The target was a DUF2059 domain-containing protein from Azohydromonas.

Target sequence: MWKSIALAAALAVAGSAHAQTKSELVQKAVQLQLQGAEGVGRAIALQTANQLLQAVIPALQAAPADKREAAAKDIQAEVRKFHDEIEPTLRKRAAELAPSTLGAILDSRFSEDELKTIIAWMESPVSKKFEQATPEMQQALTQKLVTETKSTVDPRIKTLEGKIRKRLETAGVSLPPSASAPKK

Starting minibinder sequence: SVLVELARILAEGGPEEPDRVLRLARRAVEEGSDPGAVALVTFVAMNDEVQRKLREVARALREAGYSDEEIAERVRRLARAYRERYFSR

Here is the predicted structure of the unmutated complex.
């Protein structure tokens, strides 16, 4: 074990530089994710608007036919106004919360070297291309999976529906005749 | 799927189309269909201009021989784009 002031000073300096570097990497990683954080706020605003539109559908269908189009237009305009009032607040507040939320998780989960790798990936053009392709890849997989498993899954659904119907009728539930699945 | 049914209604058209779309939206909400599809059908049901534009696309694709599933995918993408424009700047 070497006993020098120079060694002790080097260790103290290294410790300080290490702590500052990781904090800077966390801040950088958060900054690179700010558009994604704002996207969370936008998604909440849109989801709220969608839920409000869905909630009025039964009442709108019950309205007189000659008044439905005007009522639908007016209601949709009010929902748009509501969305426009809340969306900027939700988007901006999400970005303001990102350091204390995303940053805390980044700091606790990743080493300094791992953060450097993540930042290099996030800054790369290929990562942006990959992010844009992800929804399309998921949609294509889902469509093919459903198509190729339909012959297996659909008969089992029909069997289950029959068993469920039988159990409900045994329990005293009166059910309308079951409908066949629509044919293509 | 809800979007395939929407595509069929739009490709058929006719004077009852707005009511058929609204009934589809009502049913999709009540049955707990895929939330993304429900949101799009609801938006289309309440927006006559978007519905008209999607009808033109659906009919053209039907006349070109595309399947209901292919038409539905195009309708999904366009409805999302129209909704994004309607709710954002």
């Amino acid at each position: 074990m070497w006993k020098s002031i120079a060694l002790a000073a080097a260790l103290a300096v290294a410790g300080s530089a290490h702590a500052q570097t990781k904090s800077e990497l966390v801040q950088k990683a958060v900054q690179l994710q700010l558009q994604g954080a704002e996207g969370v706020g936008r998604a909440i605003a849109l989801q709220t608007a969608n839920q409000l539109l869905q909630a009025v559908i039964p009442a709108l269908q019950a309205a007189p036919a000659d008044k439905r189009e005007a009522a639908a237009k007016d209601i949709q305009a009010e929902v748009r106004k509501f969305h426009d009032e809340i969306e900027p607040t939700l988007r901006k507040r999400a970005a303001e919360l990102a350091p204390s939320t995303l940053g805390a998780i980044l700091d606790s989960r990743f080493s300094e070297d791992e953060l450097k790798t993540i930042i290099a990936w996030m800054e790369s053009p290929v990562s942006k291309k990959f992010e844009q392709a992800t929804p399309e890849m998921q949609q294509a997989l889902t469509q093919k999976l459903v198509t190729e498993t339909k012959s297996t899954v659909d008969p089992r659904i029909k069997t289950l529906e029959g068993k469920i119907r039988k159990r409900l009728e045994t329990a005293g539930v009166s059910l309308p005749p079951s409908a066949s699945a629509p044919k293509k | 799927s809800v979007l395939v049914e929407l595509a069929r209604i739009l490709a058929e058209g006719g004077p009852e189309e707005p009511d058929r779309v609204l009934r589809l939206a009502r049913r999709a909400v009540e049955e707990g269909s895929d939330p993304g599809a429900v949101a799009l059908v609801t938006f289309v049901a309440m927006n006559d201009e978007v519905q008209r534009k999607l009808r033109e696309v659906a009919r053209a694709l039907r006349e070109a021989g595309y399947s209901d599933e292919e038409i539905a995918e195009r309708v999904r993408r366009l409805a999302r784009a129209y909704r994004e424009r309607y709710f954002s700047r």

Every structure here was predicted, and every effect reflects a computed score for the interface rather than a measurement.

The first mutant, Q51R, scored above the starting binder and became the working design. Position 51, in binder helix 4, made no steady target contact with either side chain. Its neighbour R52, however, gained a salt bridge to target E69, while binder R83 drew back from target L46. Extra positive charge near E69 may have helped, but any such effect was indirect.

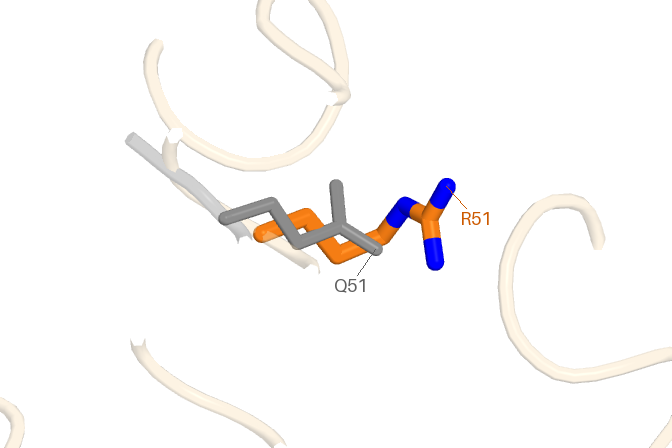
Q51R, with no target residue near enough to draw; in the close-ups, old side chains are gray, new ones orange and target residues blue. Dashes in these pictures mark polar contacts in a single prediction; some don't hold up in repeat predictions, and the text doesn't count them.

R83N+Y86F left predicted affinity about level and was not adopted. In binder helix 5, N83 formed a hydrogen bond to target N50, which the arginine had only grazed. F86 still lay against target Q76 and R80 but, lacking the hydroxyl, lost the hydrogen bond to the Q76 backbone. The two changes may have cancelled, or both may have mattered little.

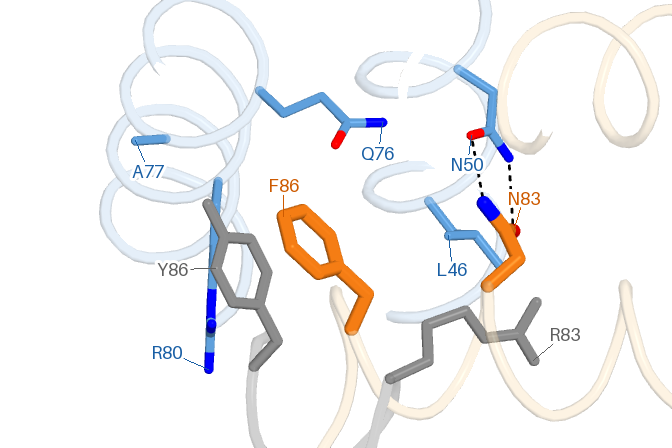
R83N+Y86F beside target L46, N50, Q76 and R80.

D48N+Y86N scored far below the working design, and its complex could not be modelled reliably. Binder D48 had sat close to the like-charged target E69, so neutralising it would seem harmless. Loss of the Y86 ring from target Q76 and R80 was the likelier cause, since phenylalanine had been tolerated there, though neither swap was tested alone.

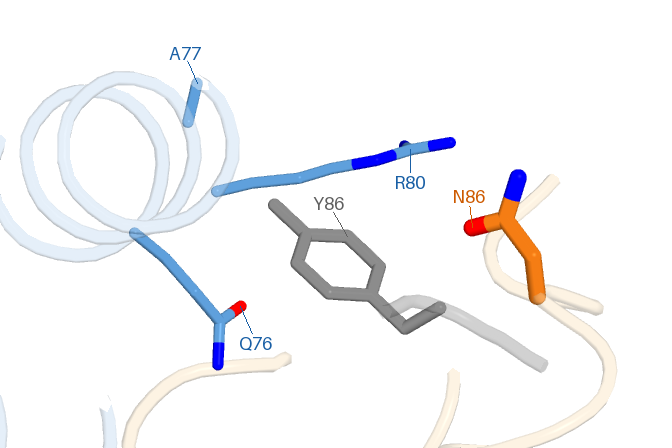
Y86N laid onto the earlier pose, with target Q76, A77 and R80.

Predicted affinity was also much lower for E73Y+F87S, which had no dependable placement on the target. Binder E73 had made no lasting contact, whereas F87 had nestled among target L46, A49, R80 and H83. A small polar serine probably could not fill that space, although a contribution from Y73 could not be excluded.

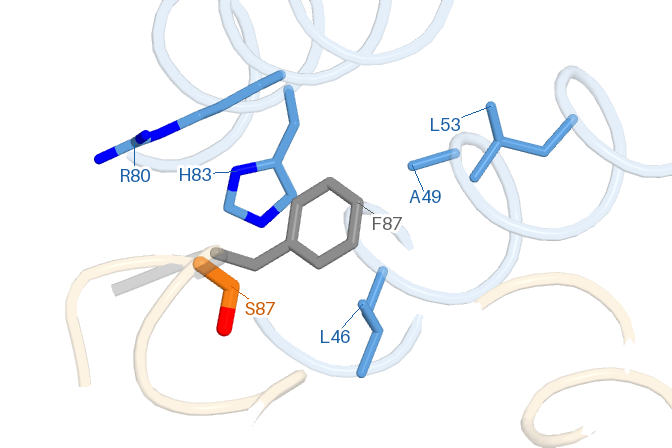
F87S superimposed on the earlier pose, among target L46, A49, R80 and H83.

The single swap F87A scored far below the working design. The binding arrangement again became uncertain, this time from removal of the ring alone. Because alanine is itself nonpolar, the patch around target L46 and H83 appeared to need bulk as well as hydrophobicity.

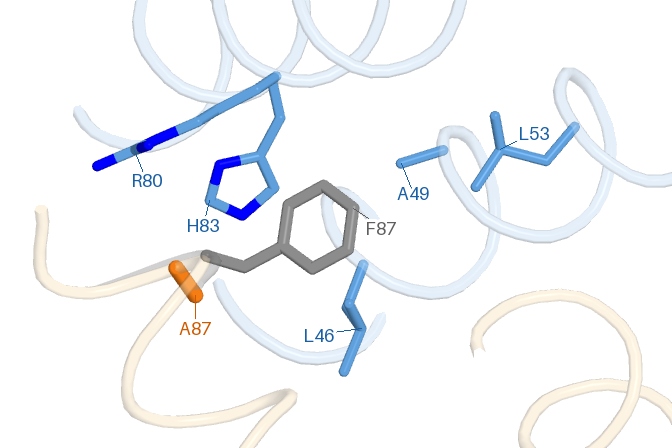
F87A laid onto the earlier pose, with target L46, A49, R80 and H83.

With V38I+M46E, predicted affinity was far lower and no credible complex emerged. In binder helix 3, V38 had rested on target Q54, and M46 had reached into a hydrophobic pocket lined by target L53, V56, L60, A72 and I75. Burying a carboxylate there is costly, which made M46E a stronger suspect than the conservative swap accompanying it.

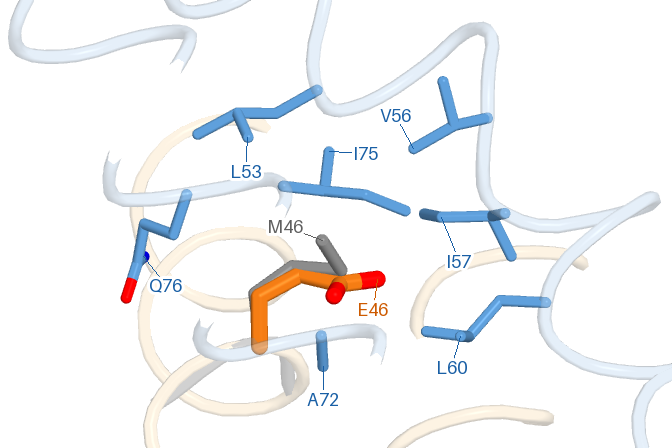
M46E placed on the earlier pose, amid target L53, V56, L60, A72 and I75.

T42H scored far below the working design. The threonine, one turn from M46 on binder helix 3, had fitted against target L53, Q54 and I57. A larger imidazole ring may have crowded that close approach, but the mutant's model was too uncertain to show it.

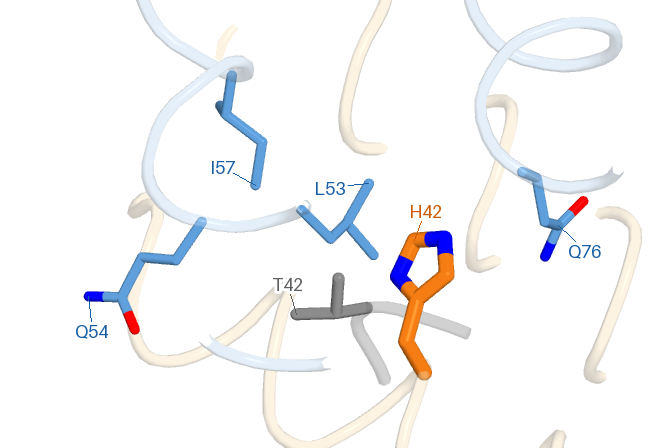
T42H with target L53, Q54, I57 and Q76.

R83Q made no appreciable difference to the score, and the working design kept its arginine. Like asparagine before it, glutamine replaced a glancing contact with a hydrogen bond to target N50, and binder M46 again picked up target I57. Position 83 thus seemed to accept several polar side chains without profiting from the added bond.

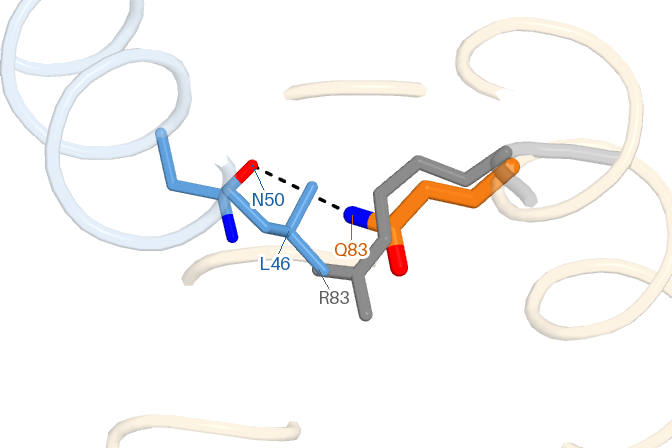
R83Q near target L46 and N50.

Predicted affinity was sharply lower for R26Y, and the binder's position became unclear. From binder helix 2, R26 had stretched along target I57, P58 and Q61 and hydrogen-bonded to Q61. A rigid aromatic ring presumably could not reproduce this pairing of a flexible stem with a polar tip.

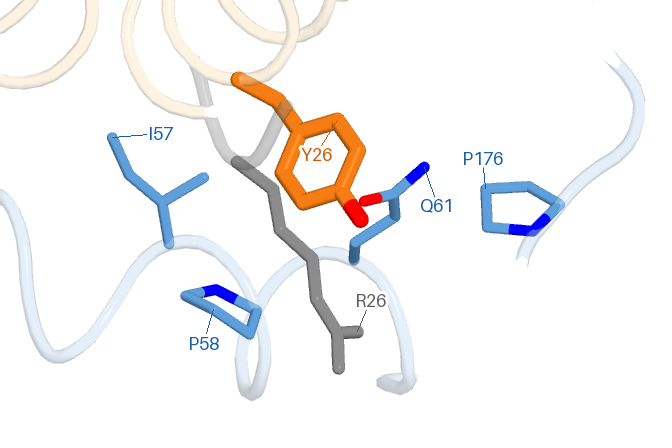
R26Y beside target I57, P58 and Q61.

F43N scored far below the working design and gave no trustworthy complex. F43, in binder helix 3, had both leaned on target Q76 and formed a backbone hydrogen bond with it. Asparagine retains the backbone atoms, so the missing ring was the probable cause.

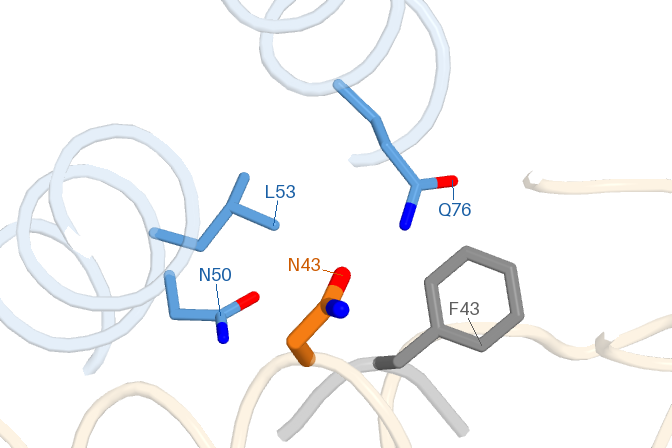
F43N overlaid on the earlier pose, with target N50, L53 and Q76.

F43W, at the same position, also had much lower predicted affinity. Although it kept an aromatic ring available for target Q76, the mutant could not be placed with confidence. Taken together, the two swaps suggested a space suited to the size and shape of phenylalanine.

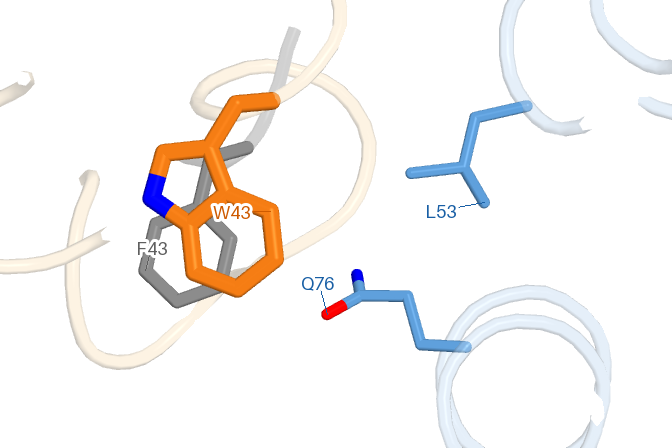
F43W next to target L53 and Q76.

P18L+V29M scored above the working design, and both swaps, in binder helix 2, were carried forward. L18 met target R68 and E69 where proline had made no steady contact, and M29 extended from target Q54 to I57. Binder R51 took over the salt bridge to target E69 from R52. Binder M46 and R76 gained contacts with target Q76 and Q139, respectively, while binder R26 lost target I57. Longer nonpolar side chains plausibly covered more surface, but the credit could not be divided between them.

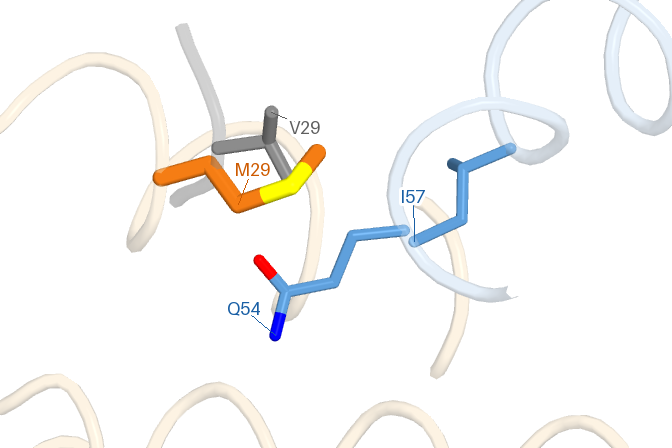
V29M with target Q54 and I57.

For F87D+R89L, predicted affinity was far lower, with no well-defined binding arrangement. Binder R89, in the terminal loop, had held no steady partner. Aspartate at 87 put a short, charged group where the ring had covered target L46 and A49, and in view of F87A this was probably enough to explain the loss.

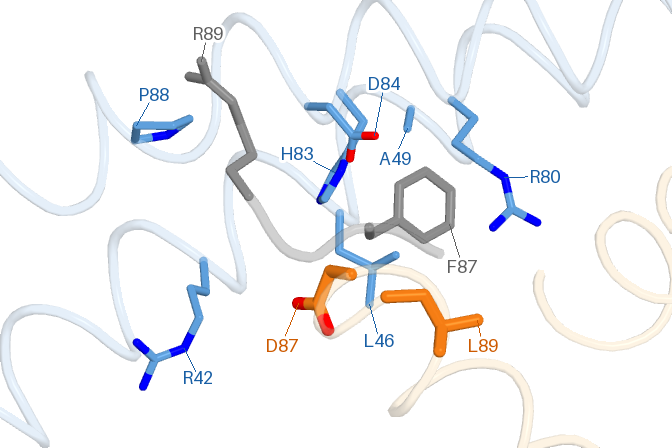
F87D+R89L among target L46, A49, R80, H83 and D84.

R51L scored far below the working design and left the complex unresolved. Leucine could not maintain the salt bridge that R51 now made with target E69. Yet the starting binder had been modelled on the target with a neutral glutamine here, so a nonpolar group in a polar setting may have added to the penalty.

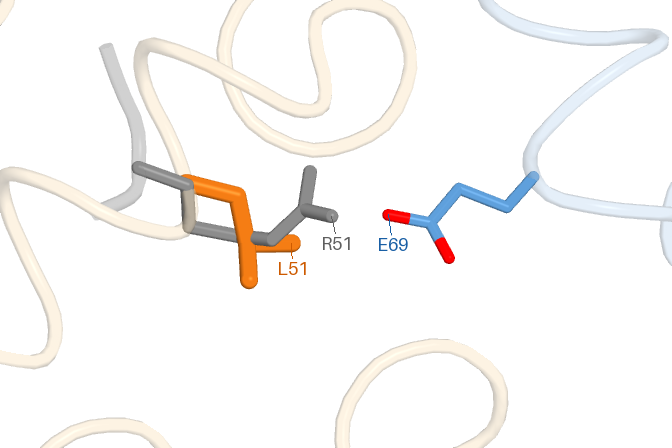
R51L near target E69.

M46F gave higher predicted affinity and joined the working design. The ring kept the methionine's contacts with target L53, V56, L60, A72 and Q76 and added I57 and I75. Nearby, binder M29 and T42 lost touch with target I57, and binder V38 with target Q54. Fuller occupation of the hydrophobic pocket apparently outweighed those losses at its rim.

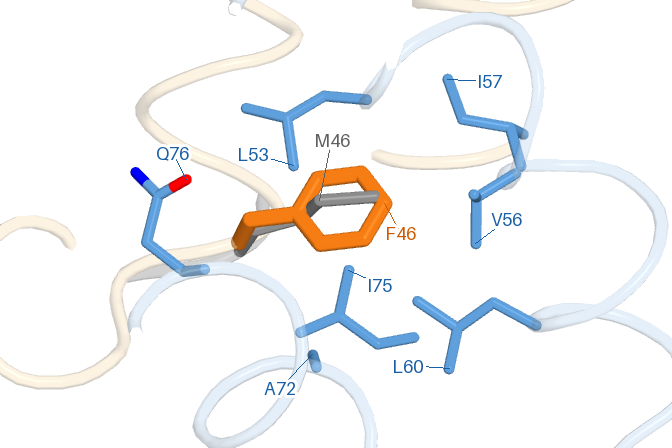
M46F amid target L53, V56, I57, L60, A72, I75 and Q76.

E31Y+T42G scored below the working design and was set aside. In binder helix 2, Y31 rested on target E161, where the glutamate had only brushed target A181. Glycine at 42 gave up the threonine's contacts with target L53 and Q54 and may also have loosened helix 3. That loss likely exceeded any gain from the tyrosine, though the swaps were not separated.

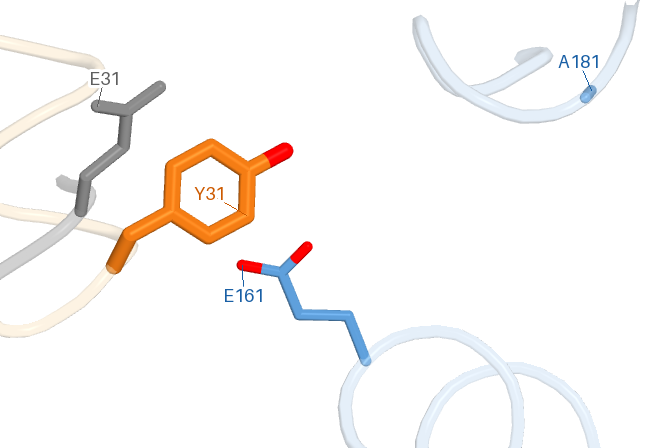
E31Y with target E161 and A181.

Predicted affinity was higher with D48R+E69F, and both binder swaps were retained. R48, in helix 4, lay against target E69, replacing a like-charge pairing with a complementary one. The binder's own position 69, in helix 5, had made no steady contact as glutamate. As phenylalanine it settled on target V146, K150 and V153 and made a backbone hydrogen bond to D154. Binder helix 1 also engaged, with V4 on target I157 and R8 in a salt bridge to target E161. Relief of repulsion, the added patch or both could have produced the gain.

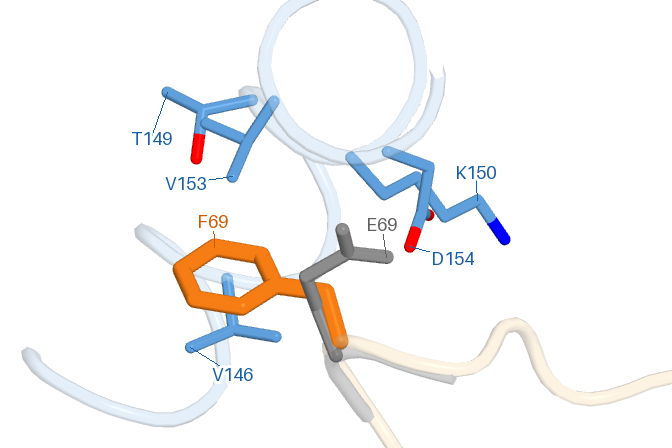
E69F, with the old binder laid onto the new pose, beside target V146, K150, V153 and D154.

F46T+F87Y scored below the working design and was not kept. T46 touched target L53 and hydrogen-bonded to Q76 but no longer reached V56, I57, L60, A72 or I75. Y87 preserved the phenylalanine's contacts, although neighbouring Y86 lost its bond to the backbone of target Q76. The vacated pocket was the more plausible cause, but the added hydroxyl at 87 was never tested alone.

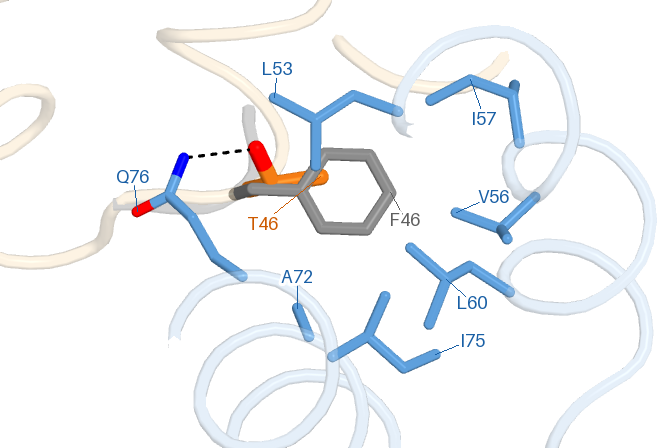
F46T among target L53, V56, I57, L60, A72, I75 and Q76.

The best design overall carried P18L+V29M+M46F+D48R+Q51R+E69F. It scored far above the starting binder, and its interface was predicted with confidence.

Final sequence: SVLVELARILAEGGPEELDRVLRLARRAMEEGSDPGAVALVTFVAFNREVRRKLREVARALREAGYSDFEIAERVRRLARAYRERYFSR

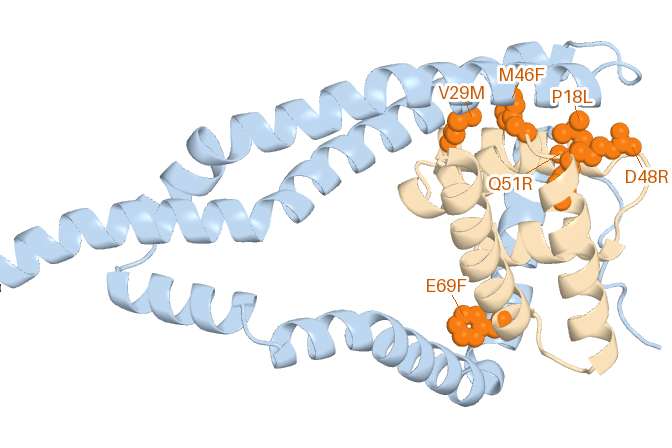
The whole final complex, with the target pale blue, the binder pale orange and side chains that differ from the start as orange spheres.

Against this target, the predictions favored large hydrophobic anchors at binder positions 46 and 87. Phenylalanine served best at 46, in the pocket between target L53 and I75, and also suited 87, against target L46, A49, R80 and H83. Around these anchors, the preferred binder had a compact threonine at 42, phenylalanine at 43, arginine at 26 and probably an aromatic ring at 86, while position 83 was permissive. Arginine at 51 complemented target E69. Support for arginine at 48 with phenylalanine at 69, and for leucine at 18 with methionine at 29, came only from paired swaps.

The predictions disfavored alanine at binder position 87, asparagine or tryptophan at 43, histidine at 42, tyrosine at 26 and leucine at 51. Less directly, the paired swaps argued against glycine at 42, a charged or small polar residue at 46 or 87, and removal of the ring at 86.